# Design review: a minibinder against a Colwellia DUF4258 protein

The target was a DUF4258 domain-containing protein from Colwellia.

Target sequence: MYTNHALVRMQQRAISQSTIEALLEFGEIEFHRGCEVFSLRKSICKKLIKLKIISKSLFEKLNGTYVIMKGDLVITVGHRYRRFKRSRK

Starting minibinder: SAEALRRRALRLAGQLARIGKKYGVMSQADEDRIESLIEALFAGARRAYEEIRRLLKEKREALLDSPSATRDDVARFGHLRRQLREVLQAYLQ

Folding the sequences together gives this model.
Amino acid sequence: MYTNHALVRMQQRAISQSTIEALLEFGEIEFHRGCEVFSLRKSICKKLIKLKIISKSLFEKLNGTYVIMKGDLVITVGHRYRRFKRSRK
Amino acid sequence: SAEALRRRALRLAGQLARIGKKYGVMSQADEDRIESLIEALFAGARRAYEEIRRLLKEKREALLDSPSATRDDVARFGHLRRQLREVLQAYLQ
């Protein structure tokens, strides 16, 4: 089940329902502020591709995408930035 | 009902354990531990949910690293884990 906010974010961020279902099915879960955050590490995605459970094209959509759940409700979705690297002298 | 959710959770845990045992990534002790955690959760120990989640994450990773694990069994394990989460969240809500 999706909030109106989640539906808007899916449209704005071009995140398909199939991408979200894959995250709910195979995602790793982190707990944050009373919610569960679903995402997939690249290493896990590679293993799923090897087993032909997900396609390479689906991986490209999953990489960096997250879903926030409260119970069975999708609260929001989005993309994570890559980790910022800083050079220090 | 809470009793119906509890029975479904234990059934799902058994199905997960059957796959885990097939590939040697879960023992009978692991199954007993998950079932004990489910019982504790339904008895009010809400922190048991986090322990269930952590244990199943470890076992799925071990299953993914098993050289003999089939596509179907890995996918089914993932789906059963999702269903178990849904049952436990329905109770916790």

All structures and binding effects were computed rather than measured.

1. R71E+R82L changed helix 4 of the binder. Arg71 had lain against target Lys52 and hydrogen-bonded to its backbone, while Arg82 had formed salt bridges with target Glu21 and Glu25 and packed against Leu24. Predicted binding deteriorated sharply, and the starting design remained the parent sequence, the best so far. The mutant could not be placed reliably on the target. Leucine cannot pair with glutamates, a plausible cost, though either mutation could have been responsible.

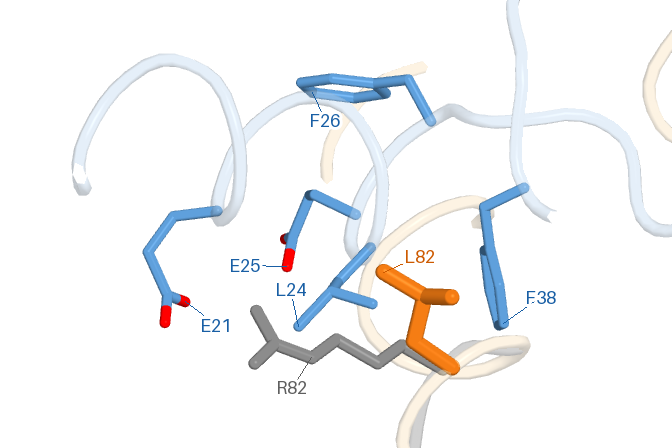
R82L overlaid on the parent's pose near target Glu21, Leu24 and Glu25, with the old side chain gray, the new one orange and target residues blue. The close-ups each come from a single predicted structure, whose polar contacts are dashed; some don't hold up in repeat predictions, and the text doesn't count them.

2. R71F+R81I replaced the binder's hydrogen-bond donors to the backbone of target Lys52 and Gly27, respectively. Relative to the parent sequence, modelled binding fell steeply. No dependable complex emerged, perhaps because hydrocarbon side chains cannot satisfy backbone carbonyls.

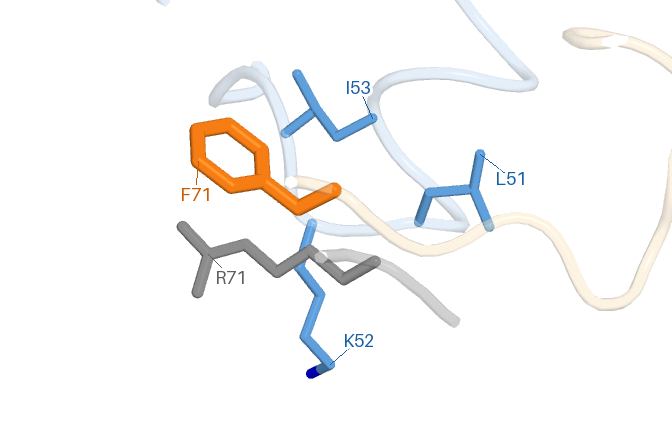
R71F beside target Leu51, Lys52 and Ile53.

3. R53V+R82E altered Arg53 in binder helix 3, which had packed against target Ile29 and bonded to its backbone, and Arg82, the partner of target Glu21 and Glu25. The model suggested that the pair severely hindered recognition. The binding mode was unresolved, but a glutamate facing those acids would likely turn attraction into repulsion.

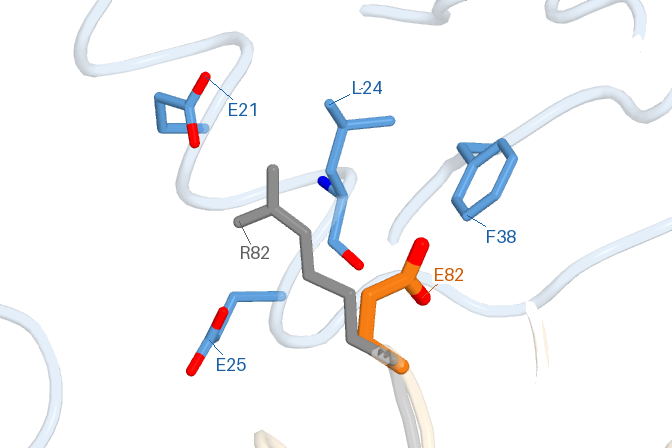
R82E overlaid on the parent's pose near target Glu21, Leu24 and Glu25.

4. V74E+Q89L changed binder Val74, which had rested on target Leu51 and Ile53, and Gln89, which had hydrogen-bonded to target Glu36 and touched Gly71. Predicted binding went far down, leaving no trustworthy structure. Both were plausible mismatches, putting a charge against hydrophobic residues and a hydrocarbon against an acid.

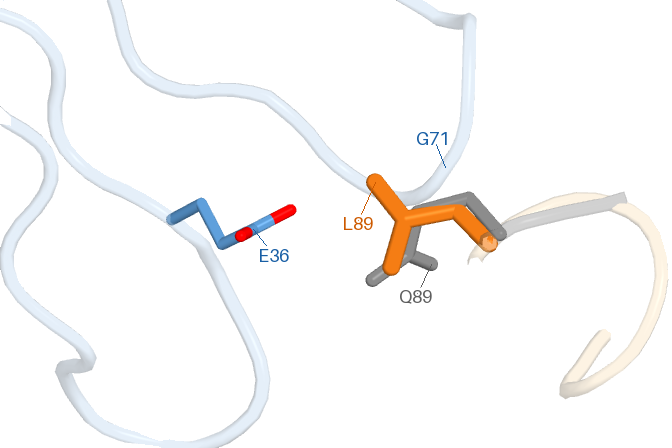
Q89L overlaid on the parent's pose near target Glu36 and Gly71.

5. R60E+R71N removed the binder arginines bonded to the backbone of target Phe26 and Lys52. The complex was predicted to be much weaker, and its geometry was uncertain. Glutamate cannot donate to a carbonyl, and asparagine may have been too short to reach one.

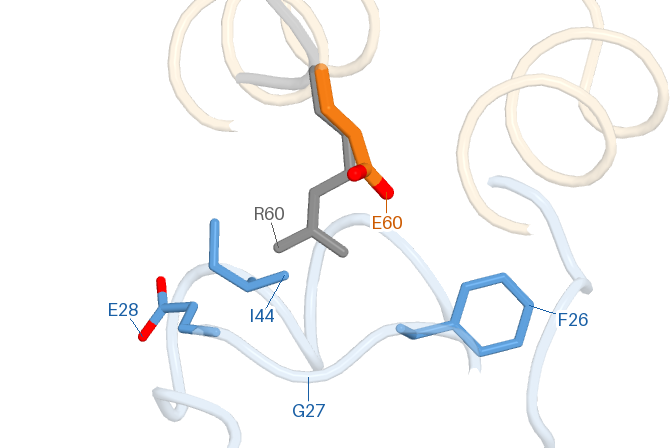
R60E overlaid on the parent's pose near target Phe26, Gly27 and Glu28.

6. E61I+R71Q paired another substitution of the binder's contact to target Lys52 with a change at Glu61, which had formed a salt bridge with target Arg41 while sitting close to the like-charged Glu28. Computed binding deteriorated greatly, with no reliable placement. Any relief from repulsion was apparently outweighed by losing the bridge, the arginine or both.

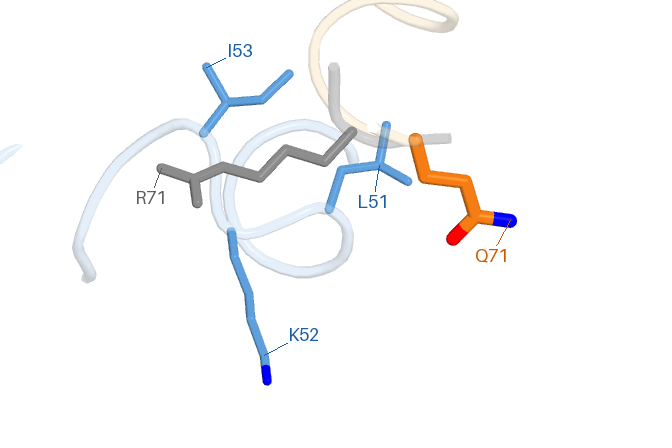
R71Q beside target Leu51, Lys52 and Ile53.

7. E61F+R85L changed the binder's partner for target Arg41, along with Arg85, which had paired with target Glu36, packed against Phe38 and bonded to the Gly71 backbone. Against the parent sequence, predicted binding dropped heavily. The model settled on no convincing arrangement. Leucine could plausibly have supplied the packing, but neither newcomer could replace a salt bridge.

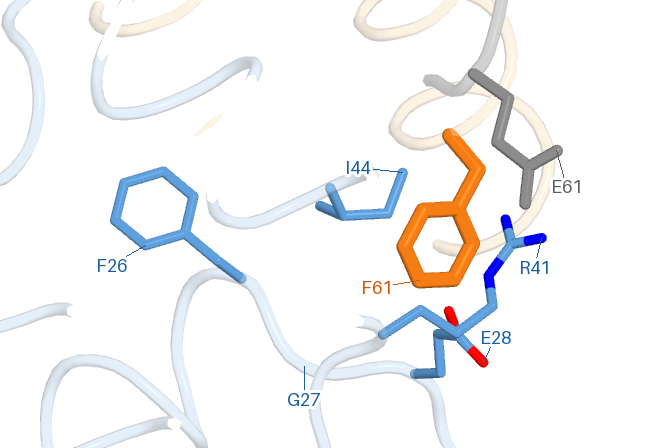
E61F near target Glu28, Arg41 and Ile44.

8. K57Q+E86R changed binder Lys57, which had only grazed target Glu28, and Glu86, which had lacked a stable contact. The model suggested enhanced recognition, and this mutant became the parent sequence. Gln57 packed against target Glu28 and hydrogen-bonded to the Ile29 backbone, while Arg86 formed a salt bridge with target Asp72. Each had turned a nearly idle position into a contact, and either could have explained the gain.

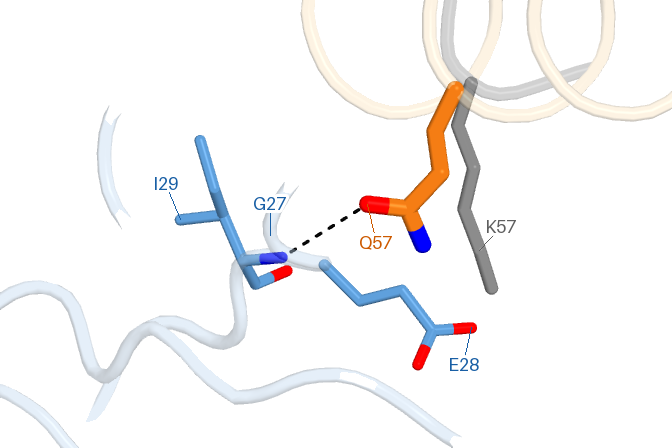
K57Q beside target Gly27, Glu28 and Ile29.

9. L64F+A69V enlarged binder Leu64, which had packed against target Ile44 and Lys47, and Ala69, a loop residue brushing target Leu51. Predicted binding went down, and the mutations were dropped. Phe64 kept target Ile44 but exchanged Lys47 for Leu48, while Val69 remained marginal. Binder Arg71 gained packing on target Leu51 and Ile53, but His79 was left with only a backbone hydrogen bond to target Glu25. The added bulk may have shifted how the helices sat.

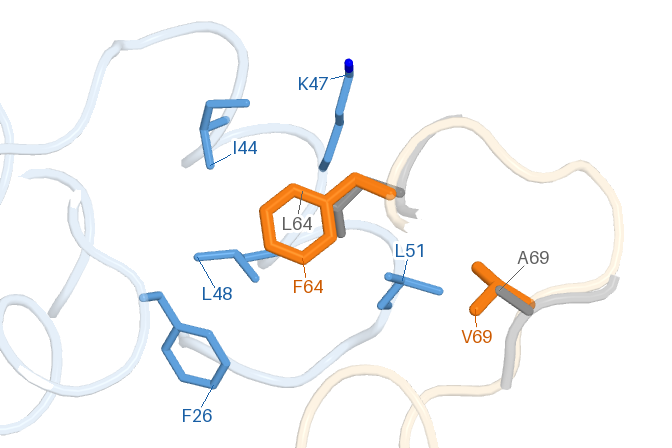
L64F+A69V near target Ile44, Lys47, Leu48 and Leu51.

10. R71Y+R85K replaced the binder arginines that had engaged target Lys52 and the Glu36, Phe38 and Gly71 cluster. The modelled complex was far weaker and could not be positioned with confidence. Lysine preserved the charge at 85 but lacked arginine's flat, multiply bonding head. That may have mattered, although Tyr71 confounded the comparison.

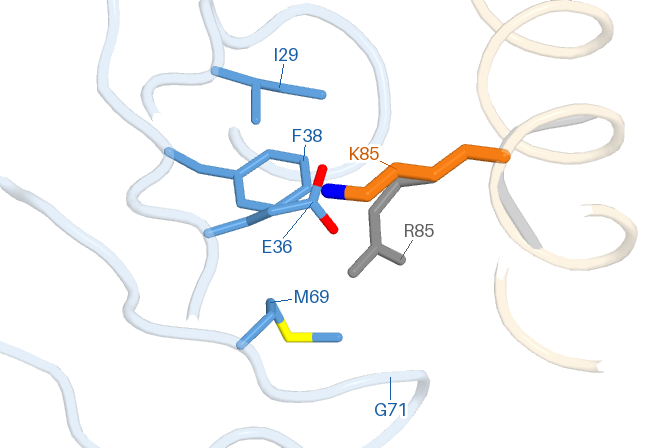
R85K overlaid on the parent's pose near target Glu36, Phe38 and Gly71.

11. L64V+R85Y shortened the binder's contact with target Ile44 and Lys47 and put a ring where arginine had met target Glu36, Phe38 and Gly71. Predicted binding deteriorated drastically, and no credible structure resulted. Valine may have underfilled its site and suits a helix less well, while tyrosine offered the acid no countercharge.

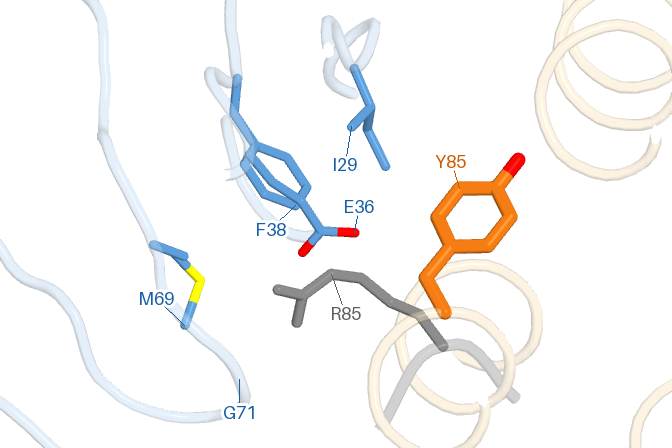
R85Y near target Glu36, Phe38, Met69 and Gly71.

12. E61A+L64W changed binder Glu61, which had paired with target Arg41 and now also touched Ile44, and Leu64, which had lain on target Ile44 and Lys47. Compared with the parent sequence, computed binding was much poorer, and the orientation was undetermined. Alanine could not pair with the arginine, and tryptophan may have crowded a site better suited to leucine.

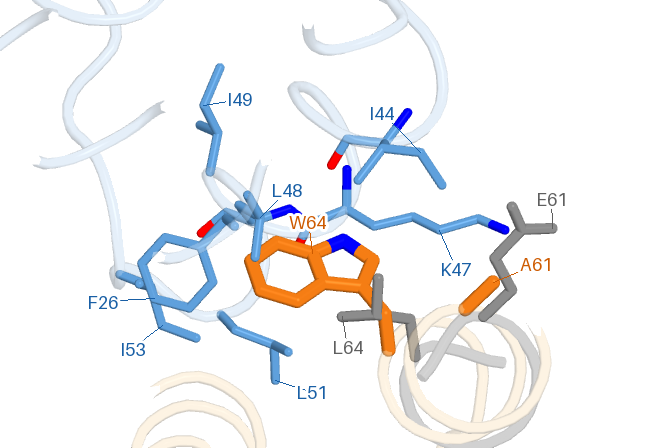
E61A+L64W overlaid on the parent's pose near target Ile44, Lys47 and Leu48.

13. Q57N+R86E shortened the binder amide contacting target Glu28 and Ile29 and reverted the arginine paired with target Asp72. The model suggested that recognition was about the same, and the parent sequence was retained. Asn57 kept the bond to the target Ile29 backbone without the Glu28 packing, and Glu86 made no lasting contact. The Asp72 bridge therefore seemed dispensable, pointing to the amide at 57 as the likelier source of the earlier gain.

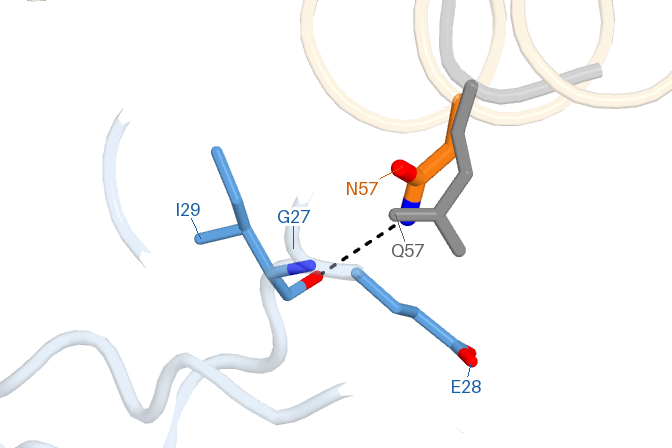
Q57N beside target Gly27, Glu28 and Ile29.

14. R53Y+R71V changed binder Arg53, which in this parent had packed against target Ile29 and paired with Glu36, and Arg71, bonded to the target Lys52 backbone. Predicted binding went down, and the mutant was set aside. Tyr53 lay across target Ile29 and Phe31, and Val71 touched target Leu51. Binder His79 lost its packing on target Glu25, and Arg86 its bridge to Asp72. Since every mutant lacking Arg71 had fared poorly, the valine was the stronger suspect.

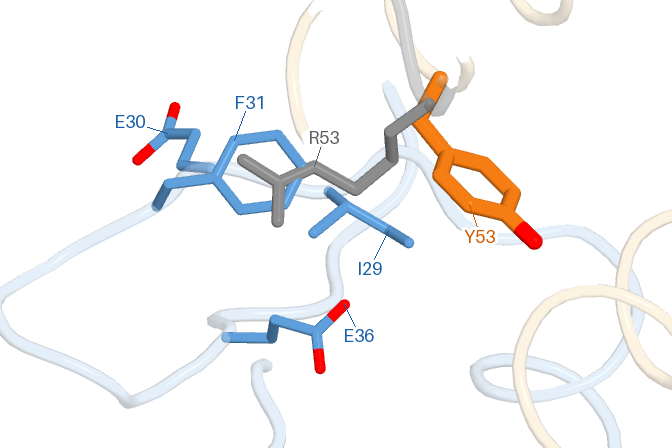
R53Y near target Ile29, Phe31 and Glu36.

15. Y23H+R53F changed Tyr23 in binder helix 1, which had no persistent target contact, and Arg53, the neighbor of target Ile29 and Glu36. The complex was predicted to be tighter, and this mutant became the parent sequence. His23 stayed out of the interface. Phe53 gave up the salt bridge but kept target Ile29, while binder Arg54 gained packing on target Phe31 and Arg81 on Ile29. The ring probably helped its neighbors close around this hydrophobic strand, though an indirect effect of His23 was not excluded.

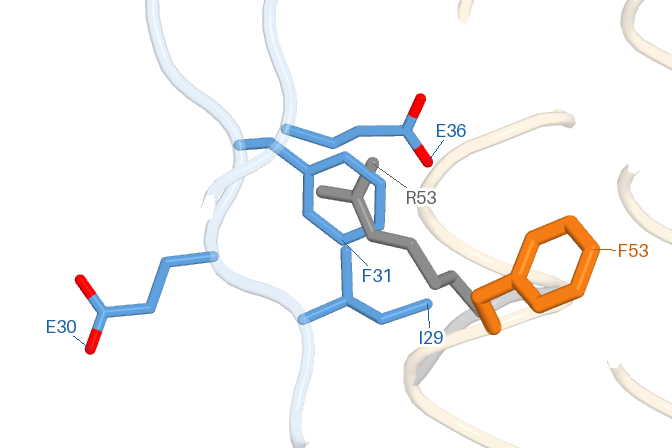
R53F near target Ile29, Phe31 and Glu36.

16. E50L+R82I changed binder Glu50, which had packed against target Phe31, and Arg82, which had engaged target Glu21, Glu25 and Leu24. Modelled binding deteriorated sharply. Leu50 still touched target Phe31 and Ile82 still touched Leu24, but the salt bridges vanished, as did the packing recently gained by binder Arg54 and Arg81. As with the earlier leucine and glutamate at 82, losing the positive charge was a likely cause.

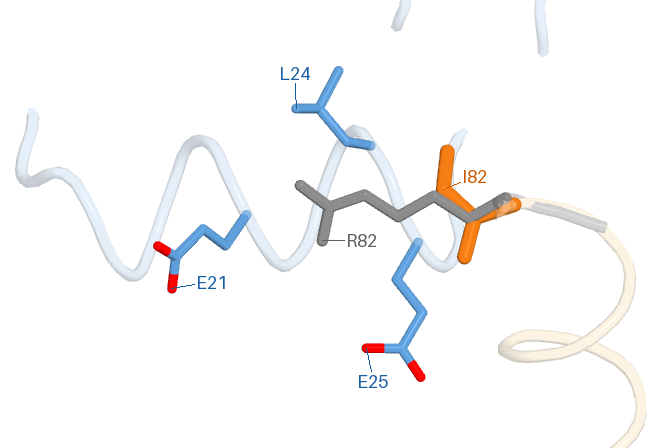
R82I beside target Glu21, Leu24 and Glu25.

17. V25A+Q93N trimmed binder Val25, a loop residue without a regular target contact, and the terminal Gln93, which had only skimmed target Gly71 and Asp72. Predicted binding was essentially unchanged, and the parent sequence stood. Ala25 made no steady contact and Asn93 only brushed target Gly71, so little appeared to depend on either.

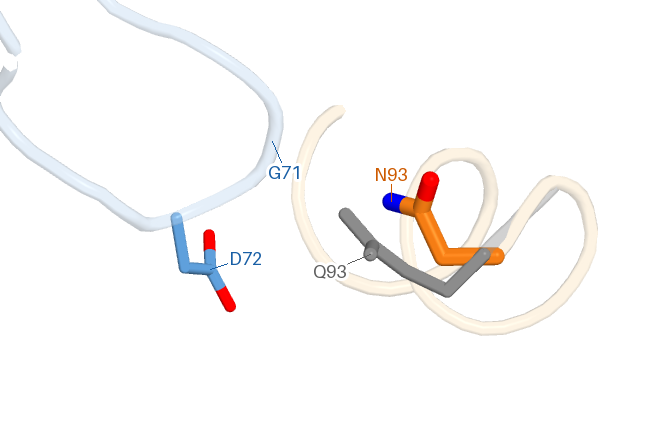
Q93N near target Gly71 and Asp72.

18. F53R+Q57K restored the starting residues where binder Phe53 had packed against target Ile29 and Gln57 against target Glu28. The model suggested that this strongly hindered recognition. Arg53 touched target Ile29 and bonded to its backbone, but Lys57 scarcely reached Glu28, and binder Tyr49, Glu50 and Arg54 all lost their packing on target Phe31. His23 and Arg86 were still present, so Phe53 and Gln57 mattered as a pair, probably by seating helix 3 against the strand.

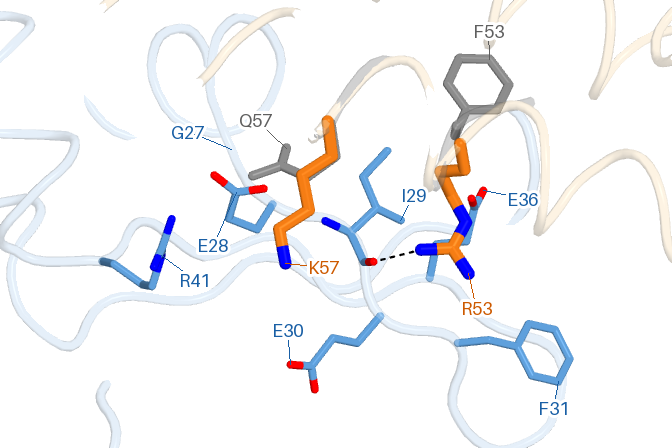
F53R+Q57K near target Glu28, Ile29 and Phe31.

The best design was mutant 15, carrying Y23H+R53F+K57Q+E86R. It was predicted to bind far better than the starting design, with a confidently modelled interface.

Final sequence: SAEALRRRALRLAGQLARIGKKHGVMSQADEDRIESLIEALFAGARRAYEEIFRLLQEKREALLDSPSATRDDVARFGHLRRQLRRVLQAYLQ

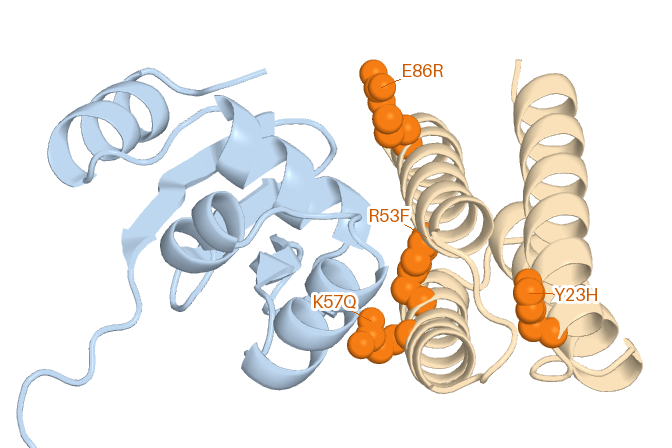
The final complex, with the target pale blue, the binder pale orange and side chains that differ from the start as orange spheres.

The predictions favored an interface carried by binder helices 3 and 4, although paired mutations left individual contributions inferred. Along the target strand from Glu28 to Phe31, they favored phenylalanine at binder position 53 and a neutral amide at 57, with Tyr49, Glu50 and Arg54 covering target Phe31. Binder Leu64 suited target Ile44 and Lys47, and Val74 suited target Leu51 and Ile53.

Around that packing, they favored complementary charges: binder Arg82 for target Glu21 and Glu25, Arg85 for target Glu36, and Glu61 for target Arg41. Binder Asp65 paired with target Lys47 but was never varied. The preferred designs also kept binder Arg60 and Arg81 at the target's Phe26 and Gly27 backbone, Arg71 against target Lys52, and Gln89 at target Glu36. Binder positions 25, 86 and 93 appeared tolerant.

The predictions argued against replacing the arginines at binder positions 60, 71, 81, 82 and 85, making 61 or 89 hydrophobic, resizing Leu64, charging position 74, or returning 53 and 57 together to basic residues.